Sequential mutation of a nanobody against a bacterial 8-oxo-dGTP diphosphatase

The target is an 8-oxo-dGTP diphosphatase from Eubacteriales, an enzyme of the family that clears oxidized nucleotides before they can enter DNA. The binder is a nanobody of 117 residues. Structures and outcomes alike are computed by a structure prediction model, and none has been checked by experiment. Both chains are numbered sequentially from their first residue, so the nanobody numbers do not follow an antibody scheme.

Target sequence: MIEYWDIYDESKNKTGQLHQRGLELEDGQYHLVVAIWIRNKNNEILLTKRNPRKLWGDYWECTGGAVIAGEDSIIGAKREVFEEIGIEIIQESLKFLGTTMHKTWFTDTYLLEEDILLSNLKLQSEEVIDVKWVNFDEFNSMCMKDLIVPVVLEQFKHFRNEIFQK

Starting nanobody sequence: QVQLQESGGGLVQPGGSLRLSCAASGSISDIELSGWYRQAPGKQRELVAAIRSTGRITYADSVKGRFTISRDNAKNTVYLQMNSLKPEDTAVYYCTAAGMSPLFDYWGQGTQVTVSS

This is the structural model for those sequences.
């Protein structure tokens, strides 16, 4: 199935044009990505481990992905949470942390406070092979061991005061 | 569009050597991860070797000590030196590249390596 993305301009406005995933974007064209940091009552974040057959295999990441054509940011975030870990969420529970700009995309980063029993999760085995809760010290240890997808680490550095409670 | 072109595959006897090359072209500006995967008939695709922009290298256990991955940034080319080849190394070898985000990954068309006496 061919996946399409809405094209945004530098001011993060939809241009009305569509872009097929995998094709090169021109200068001044952007697509939208969402990242969702899920935190439980024990001040731990949920990480998922990429299937080793994928690029960046065996690396850990937060939930996220591209917003597809016709979605807004929040709808894309809900879909990614459901697709990757099988949880249906209320959009009011997503807390917008901010937008970061990259060469050909924007990332909208959200915090979701949710107590999830890992035994209840439904994982897409082609995408995710493991899931765990980690606290701040564990996350930093994983970063030092080069176990975190680099864009996820970049997002964490930008929003670190919001992702973990003090 | 990023294009990856493999070369250097072929038929070789056990114990022999081959050097695979992967030239990248197109608008690759920020590759963070380059590598080689392989797939033998009837088997799942598996990582062979990967090299980070930082220089960190990862090898599959089955090839450690026999294969060496390297990169020439000036030529946008990644190499896989395969020594002490075994029949179980027979597979199609795919060059790969990715940026910081796993949403953008690129795969070559593959080059056949056959190790047989």
């Amino acid at each position: 199935m061919i996946e399409y993305w809405d094209i945004y301009d530098e001011s993060k406005n939809k241009t009305g044009q569509l872009h097929q995933r995998g094709l090169e974007l021109e200068d001044g064209q952007y697509h939208l990505v969402v990242a969702i940091w899920i935190r439980n009552k024990n001040n731990e974040i949920l990480l998922t481990k990429r299937n080793p057959r994928k690029l960046w295999g065996d690396y850990w990441e937060c939930t996220g992905g591209a917003v597809i054509a016709g979605e807004d940011s929040i709808i894309g975030a809900k879909r990614e949470v459901f697709e990757e870990i099988g949880i249906e969420i209320i959009q009011e529970s997503l807390k917008f942390l901010g937008t970061t700009m990259h060469k050909t995309w924007f990332t909208d980063t959200y915090l979701l406070e949710e107590d999830i029993l890992l035994s209840n999760l439904k994982l897409q085995s082609e995408e995710v092979i493991d899931v765990k809760w980690v606290n701040f010290d564990e996350f930093n240890s994983m970063c030092m061991k080069d176990l975190i997808v680099p864009v996820v680490l970049e997002q964490f550095k930008h929003f670190r005061n919001e992702i973990f409670q003090k | 569009q990023v294009q990856l072109q493999e070369s250097g595959g072929g038929l070789v006897q056990p114990g022999g050597s081959l050097r695979l090359s992967c030239a990248a072209s197109g608008s690759i500006s920020d590759i963070e991860l380059s590598g080689w995967y392989r797939q033998a008939p009837g088997k799942q695709r598996e990582l062979v070797a990967a090299i980070r922009s930082t220089g960190r290298i990862t090898y599959a256990d089955s090839v450690k000590g026999r294969f060496t991955i390297s990169r020439d940034n000036a030529k946008n080319t990644v190499y896989l030196q395969m020594n002490s080849l075994k029949p179980e190394d027979t597979a199609v070898y795919y060059c790969t590249a990715a940026g910081m985000s796993p949403l953008f990954d690129y795969w070559g068309q593959g080059t056949q390596v056959t190790v047989s006496s």

The modelled site on the target combines an aromatic and aliphatic surface (H31, V33, L55, W56, W105, P150, V151) with charged residues, notably E24, R53, K103 and D146. In the starting design, CDR3 of the binder covers much of the greasy surface, while R52 and R56 in CDR2 form salt bridges with target D146. Each round below applies one or two mutations to the parent, meaning the best-ranked design so far; a mutant replaces the parent only if it is predicted to be better.

Round 1 tests R56M + A98I. In the parent, R56 in CDR2 hydrogen-bonds to target Y59 and forms a salt bridge with D146, while A98 in CDR3 rests against L55. For binding to the target, the pair is predicted to be strongly unfavorable, and the parent is retained. The model gives no reliable placement for either new side chain, so no new contacts can be read. Methionine cannot replace arginine's charge opposite D146, which may contribute, but the two mutations are not separated.

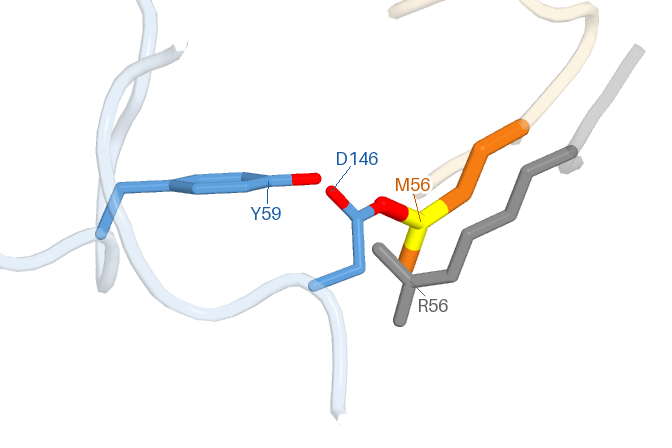
Close-up of R56M, with the old side chain in gray, the new one in orange and target residues Y59 and D146 in blue. Each close-up shows one of several predicted models, with close polar atoms joined by dashes; some don't hold up in repeat predictions, and the text doesn't count them.

Round 2 tests S27K. S27, in CDR1, hydrogen-bonds to target E24. Relative to the parent, S27K is predicted to make the interaction with the target neither stronger nor weaker, and the parent is retained. K27 forms salt bridges with target E24 and D27, but R56 loses its hydrogen bond to Y59. The gain and the loss may roughly cancel.

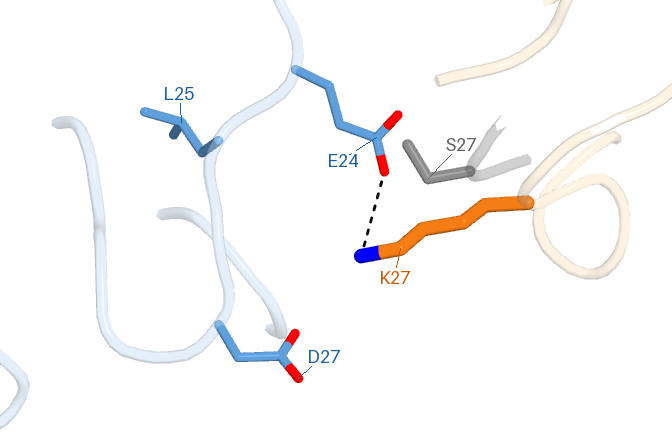
Close-up of S27K with target residues E24, L25 and D27.

Round 3 tests T54I. T54, in CDR2, has no steady contact with the target in the parent. It is through T54I that the binder is modified, and its predicted affinity for the target rises plainly; the mutant becomes the new parent. I54 now lies against target D146. The larger side chain probably helps by filling space that threonine leaves unused, although an acidic residue is not an obvious partner for isoleucine.

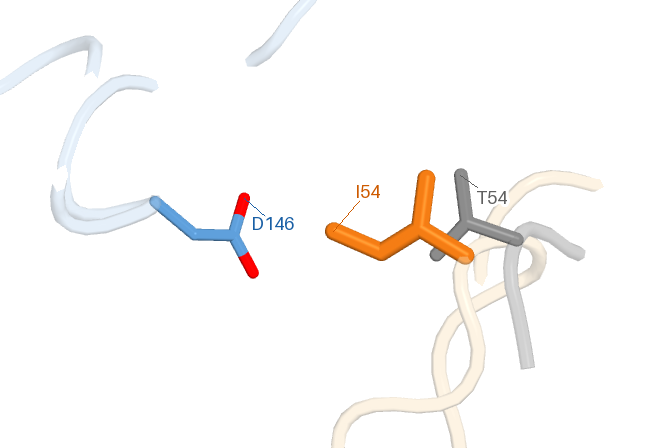
Close-up of T54I with target residue D146.

Round 4 tests F104Y. F104, in CDR3, sits among target W5, H31 and W105. Were the binder to take on F104Y, the predicted result would be a clear improvement in binding, so Y104 is carried forward. The tyrosine stays against H31 and W105, gives up the contact with W5 and gains a hydrogen bond to H31. A likely reason is that the added hydroxyl supplies polarity while the aromatic ring is kept.

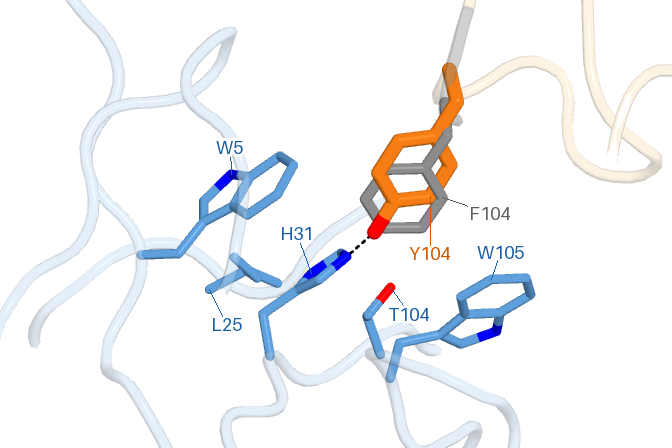
Close-up of F104Y with target residues W5, L25, H31, T104 and W105.

Round 5 tests R52S + D105E. R52, in CDR2, lies against target W56 and forms a salt bridge with D146; D105, in CDR3, touches L55. Relative to the parent, the pair is predicted to weaken the association with the target by a large margin, and the parent is retained. S52 keeps only a hydrogen bond to D146, E105 still touches L55, and the neighboring R56 loses its own salt bridge with D146 while gaining contact with Y59. The loss of positive charge facing D146 is a plausible cause, though the share owed to D105E is unknown.

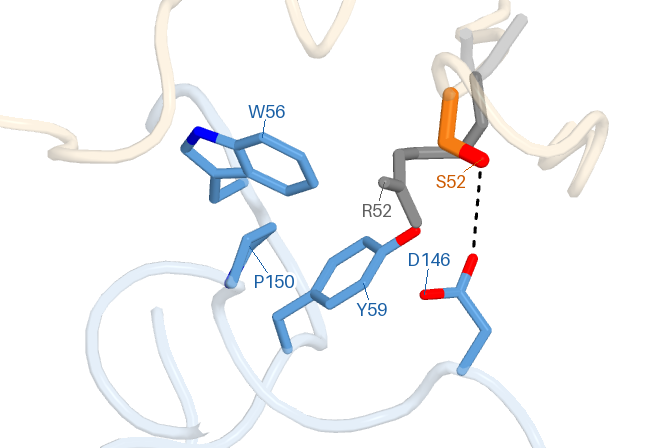
Close-up of R52S with target residues W56, Y59, D146 and P150.

Round 6 tests L33F + L103W. L33, in CDR1, contacts target W56, and L103, in CDR3, contacts V33. For the target interaction, the pair is predicted to be strongly unfavorable, and the parent is retained. F33 keeps W56, while W103 reaches W5, H31, V33 and W105 and hydrogen-bonds to H31. Elsewhere, binder Y106 gains contact with E24, Q1 loses its backbone hydrogen bond to E24, and P102 loses V149. The contacts do not explain so large a drop; the added bulk may carry a cost that they do not show.

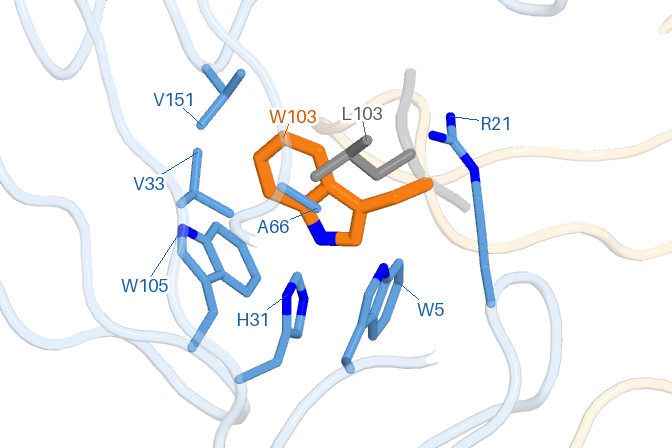
Close-up of L103W with target residues W5, R21, H31, V33, A66, W105 and V151.

Round 7 tests R56S. In the parent, R56 hydrogen-bonds to Y59 and to the backbone of D146, and also forms a salt bridge with D146. Relative to the parent, R56S is predicted to make the interaction with the target weaker, by a plain margin, and the parent is retained. S56 keeps one hydrogen bond to D146 and nothing else. As a single mutation, it suggests that arginine's charge and length matter here.

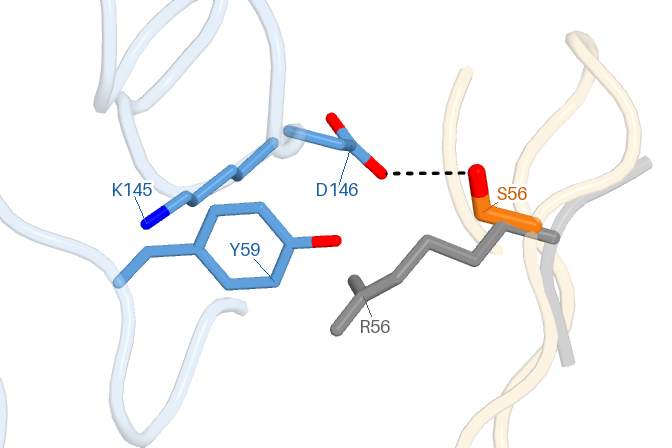
Close-up of R56S with target residues Y59, K145 and D146.

Round 8 tests R52E + L103D. R52 again pairs with D146 and covers W56, and L103 lies against V33. It is through R52E + L103D that the binder is modified, and its predicted affinity for the target falls sharply; the parent is retained. Neither new side chain can be placed with confidence. Glutamate would be expected to repel D146, and aspartate suits an aliphatic neighbor poorly, but the round cannot divide the loss between them.

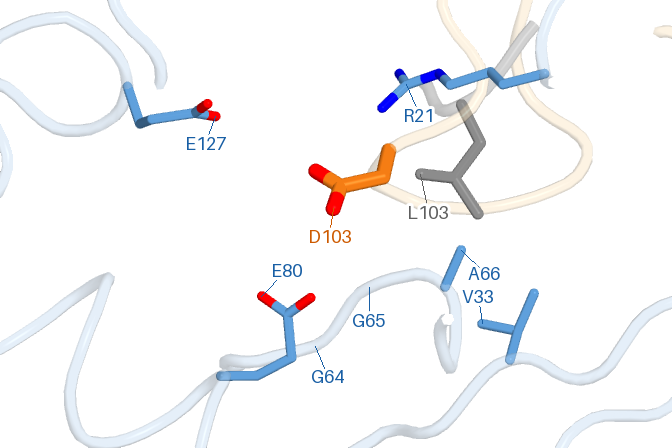
Close-up of L103D with target residues R21, V33, G64, G65, A66, E80 and E127.

Round 9 tests A97Y + Y104M. A97, in CDR3, makes only marginal contact with target L55, and Y104 hydrogen-bonds to H31 while lying against H31 and W105. Were the binder to take on both, the predicted result would be a plain loss of binding, and the parent is retained. Y97 gains nothing appreciable, M104 contacts W5 instead of H31 and W105, and V2 adds a backbone hydrogen bond to E24. Methionine offers neither the ring nor the hydroxyl of tyrosine, a probable but unisolated factor.

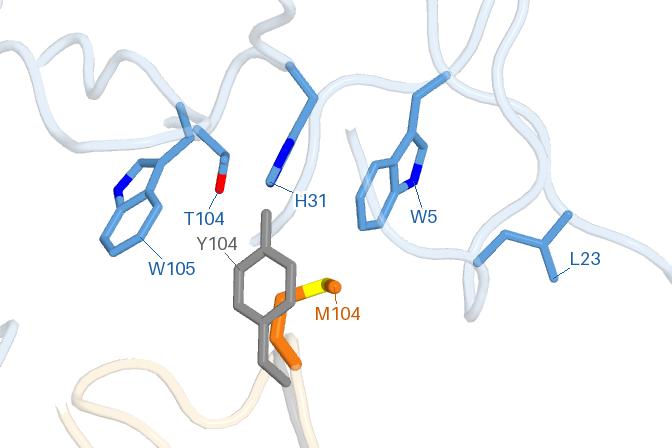
Close-up of Y104M with target residues W5, L23, H31, T104 and W105.

Round 10 tests Y104P, at the same tyrosine and its contacts with H31 and W105. Relative to the parent, Y104P is predicted to weaken the association with the target greatly, and the parent is retained. P104 has only a glancing contact with G22. R56 also loses its hydrogen bonds to Y59 and to the backbone of D146, and S101 loses V151. Proline lacks both the aromatic ring and the hydroxyl, which probably accounts for part of the loss.

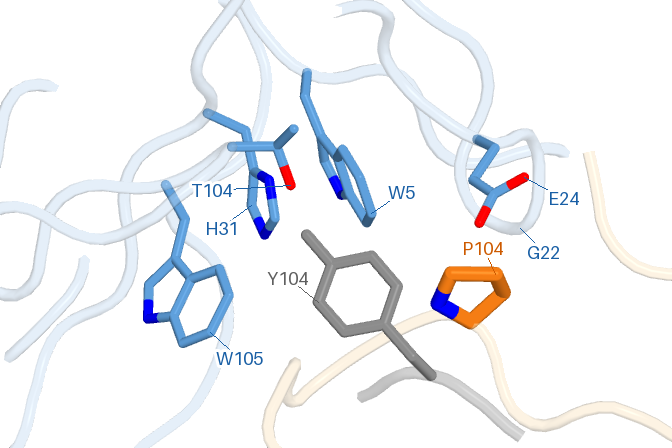
Close-up of Y104P with target residues W5, G22, E24, H31, T104 and W105.

Round 11 tests S101T + D105S. Both positions are in CDR3: S101 touches target W105 and V151, and D105 touches L55. For the target interaction, the pair is predicted to be favorable, by a clear margin, and the mutant becomes the new parent. T101 and S105 keep the same neighbors, while M100 gains W105 and P102 gains W56. Threonine's extra methyl group and the removal of a charge beside L55 may both suit this greasy surface, but neither mutation is tested alone.

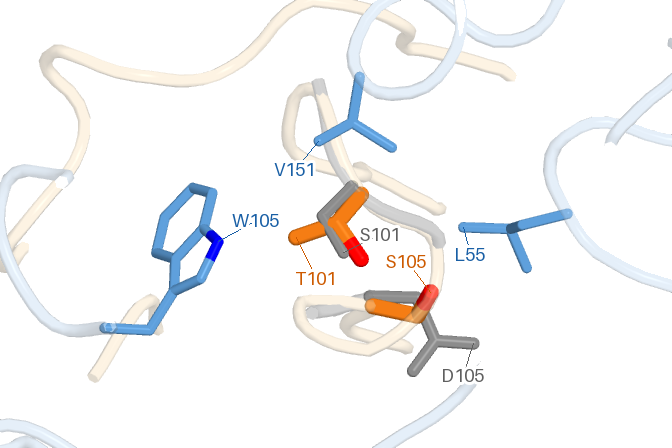
Close-up of S101T + D105S with target residues L55, W105 and V151.

Round 12 tests G99V. G99, in CDR3, makes a hydrogen bond to target W56 through its backbone. Relative to the parent, G99V is predicted to make the interaction with the target neither stronger nor weaker, and the parent is retained. V99 keeps the backbone hydrogen bond, and P102 loses W56. The side chain appears to matter little because the main contact belongs to the backbone.

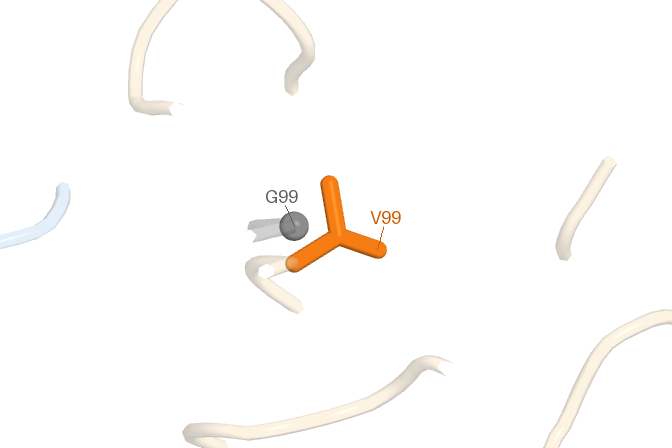
Close-up of G99V, where no target residue is close enough to be drawn.

Round 13 tests E32K + A98G. E32, in CDR1, lies against target W56, and A98 touches L55 and W56. It is through E32K + A98G that the binder is modified, and its predicted affinity for the target falls plainly; the parent is retained. K32 keeps W56, but G98 has little left to offer L55 or W56. T96 loses L55, M100 loses W105 and P102 loses W56, while L33 gains L55. Glycine's missing methyl group may weaken the greasy contact, but the effect of E32K is mixed in.

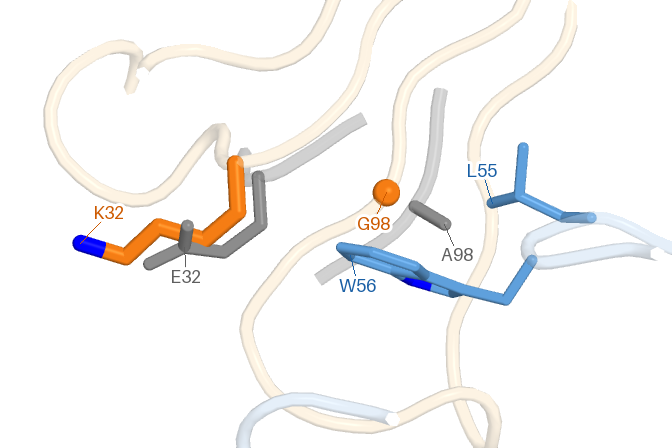
Close-up of E32K + A98G with target residues L55 and W56.

Round 14 tests E32K alone, at the same glutamate beside W56. Were the binder to take on E32K, the predicted result would be a large loss of binding, and the parent is retained. K32 still contacts W56, yet R56 loses its salt bridge with D146, T96 loses L55 and M100 loses W105. The reversal of charge is a likely cause, since the direct contact survives.

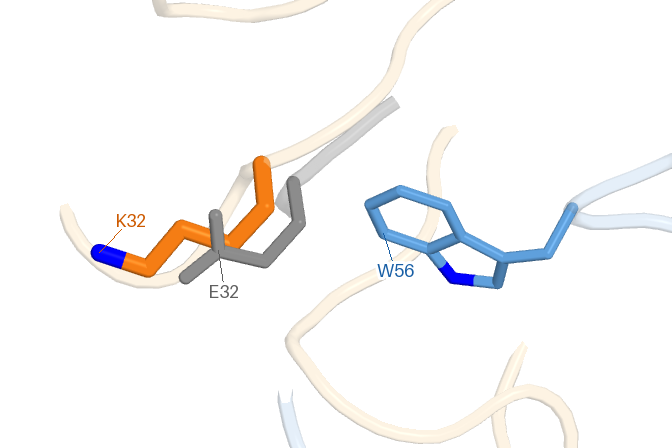
Close-up of E32K with target residue W56.

Round 15 tests E32K + M100I. M100, in CDR3, reaches target W105, P150, V151 and E154 and pairs backbone to backbone with V151. Relative to the parent, the pair is predicted to weaken the association with the target greatly, and the parent is retained. K32 keeps W56, and I100 keeps all but E154. Y37 loses R53, T96 loses L55 and A98 loses W56, while Y106 gains E24. E32K alone is predicted to do similar harm, so the part played by M100I stays unclear.

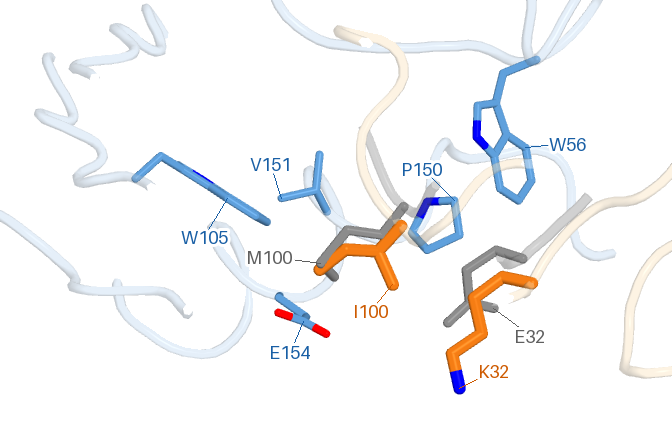
Close-up of E32K + M100I with target residues W56, W105, P150, V151 and E154.

The best design overall is therefore the parent established in round 11, which carries T54I, F104Y, S101T and D105S. It is predicted to bind far better than the starting design, with a confidently modelled interface.

Final nanobody sequence: QVQLQESGGGLVQPGGSLRLSCAASGSISDIELSGWYRQAPGKQRELVAAIRSIGRITYADSVKGRFTISRDNAKNTVYLQMNSLKPEDTAVYYCTAAGMTPLYSYWGQGTQVTVSS

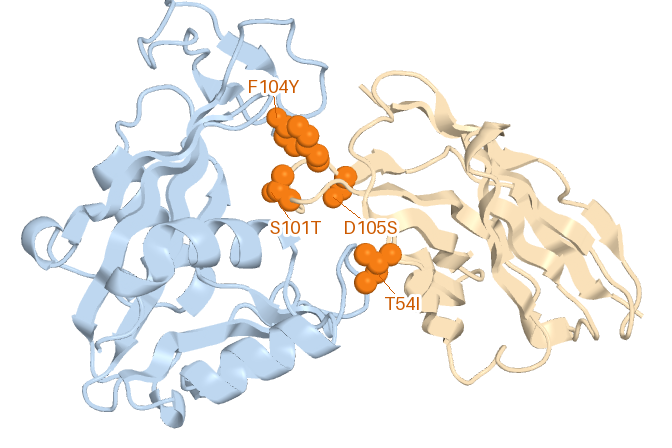
The whole final complex, with the target in pale blue, the binder in pale orange and the side chains that differ from the start as orange spheres.

The predictions favor a binder that meets this target with two kinds of chemistry. Opposite D146, they favor long, positively charged side chains: R56S alone is predicted to weaken binding, and both replacements of R52 fare badly, though only in pairs. Position 54 beside them favors isoleucine over threonine. Against H31 and W105, position 104 favors tyrosine, which combines a ring with a polar group; phenylalanine, methionine (tested with A97Y) and proline all rank lower. Around L55, W56, V33 and V151, CDR3 favors compact, mostly uncharged side chains. L103 is best left as leucine, A98 as alanine and M100 as methionine, although their replacements are tested only in pairs. Threonine at 101 and serine at 105 are favored together. E32 should stay acidic, since lysine there is predicted to be harmful alone and in both pairs. Positions 27 and 99 tolerate the changes tried. What to avoid, on these predictions, is removing positive charge near D146, reversing the charge at position 32, or giving up the tyrosine at 104.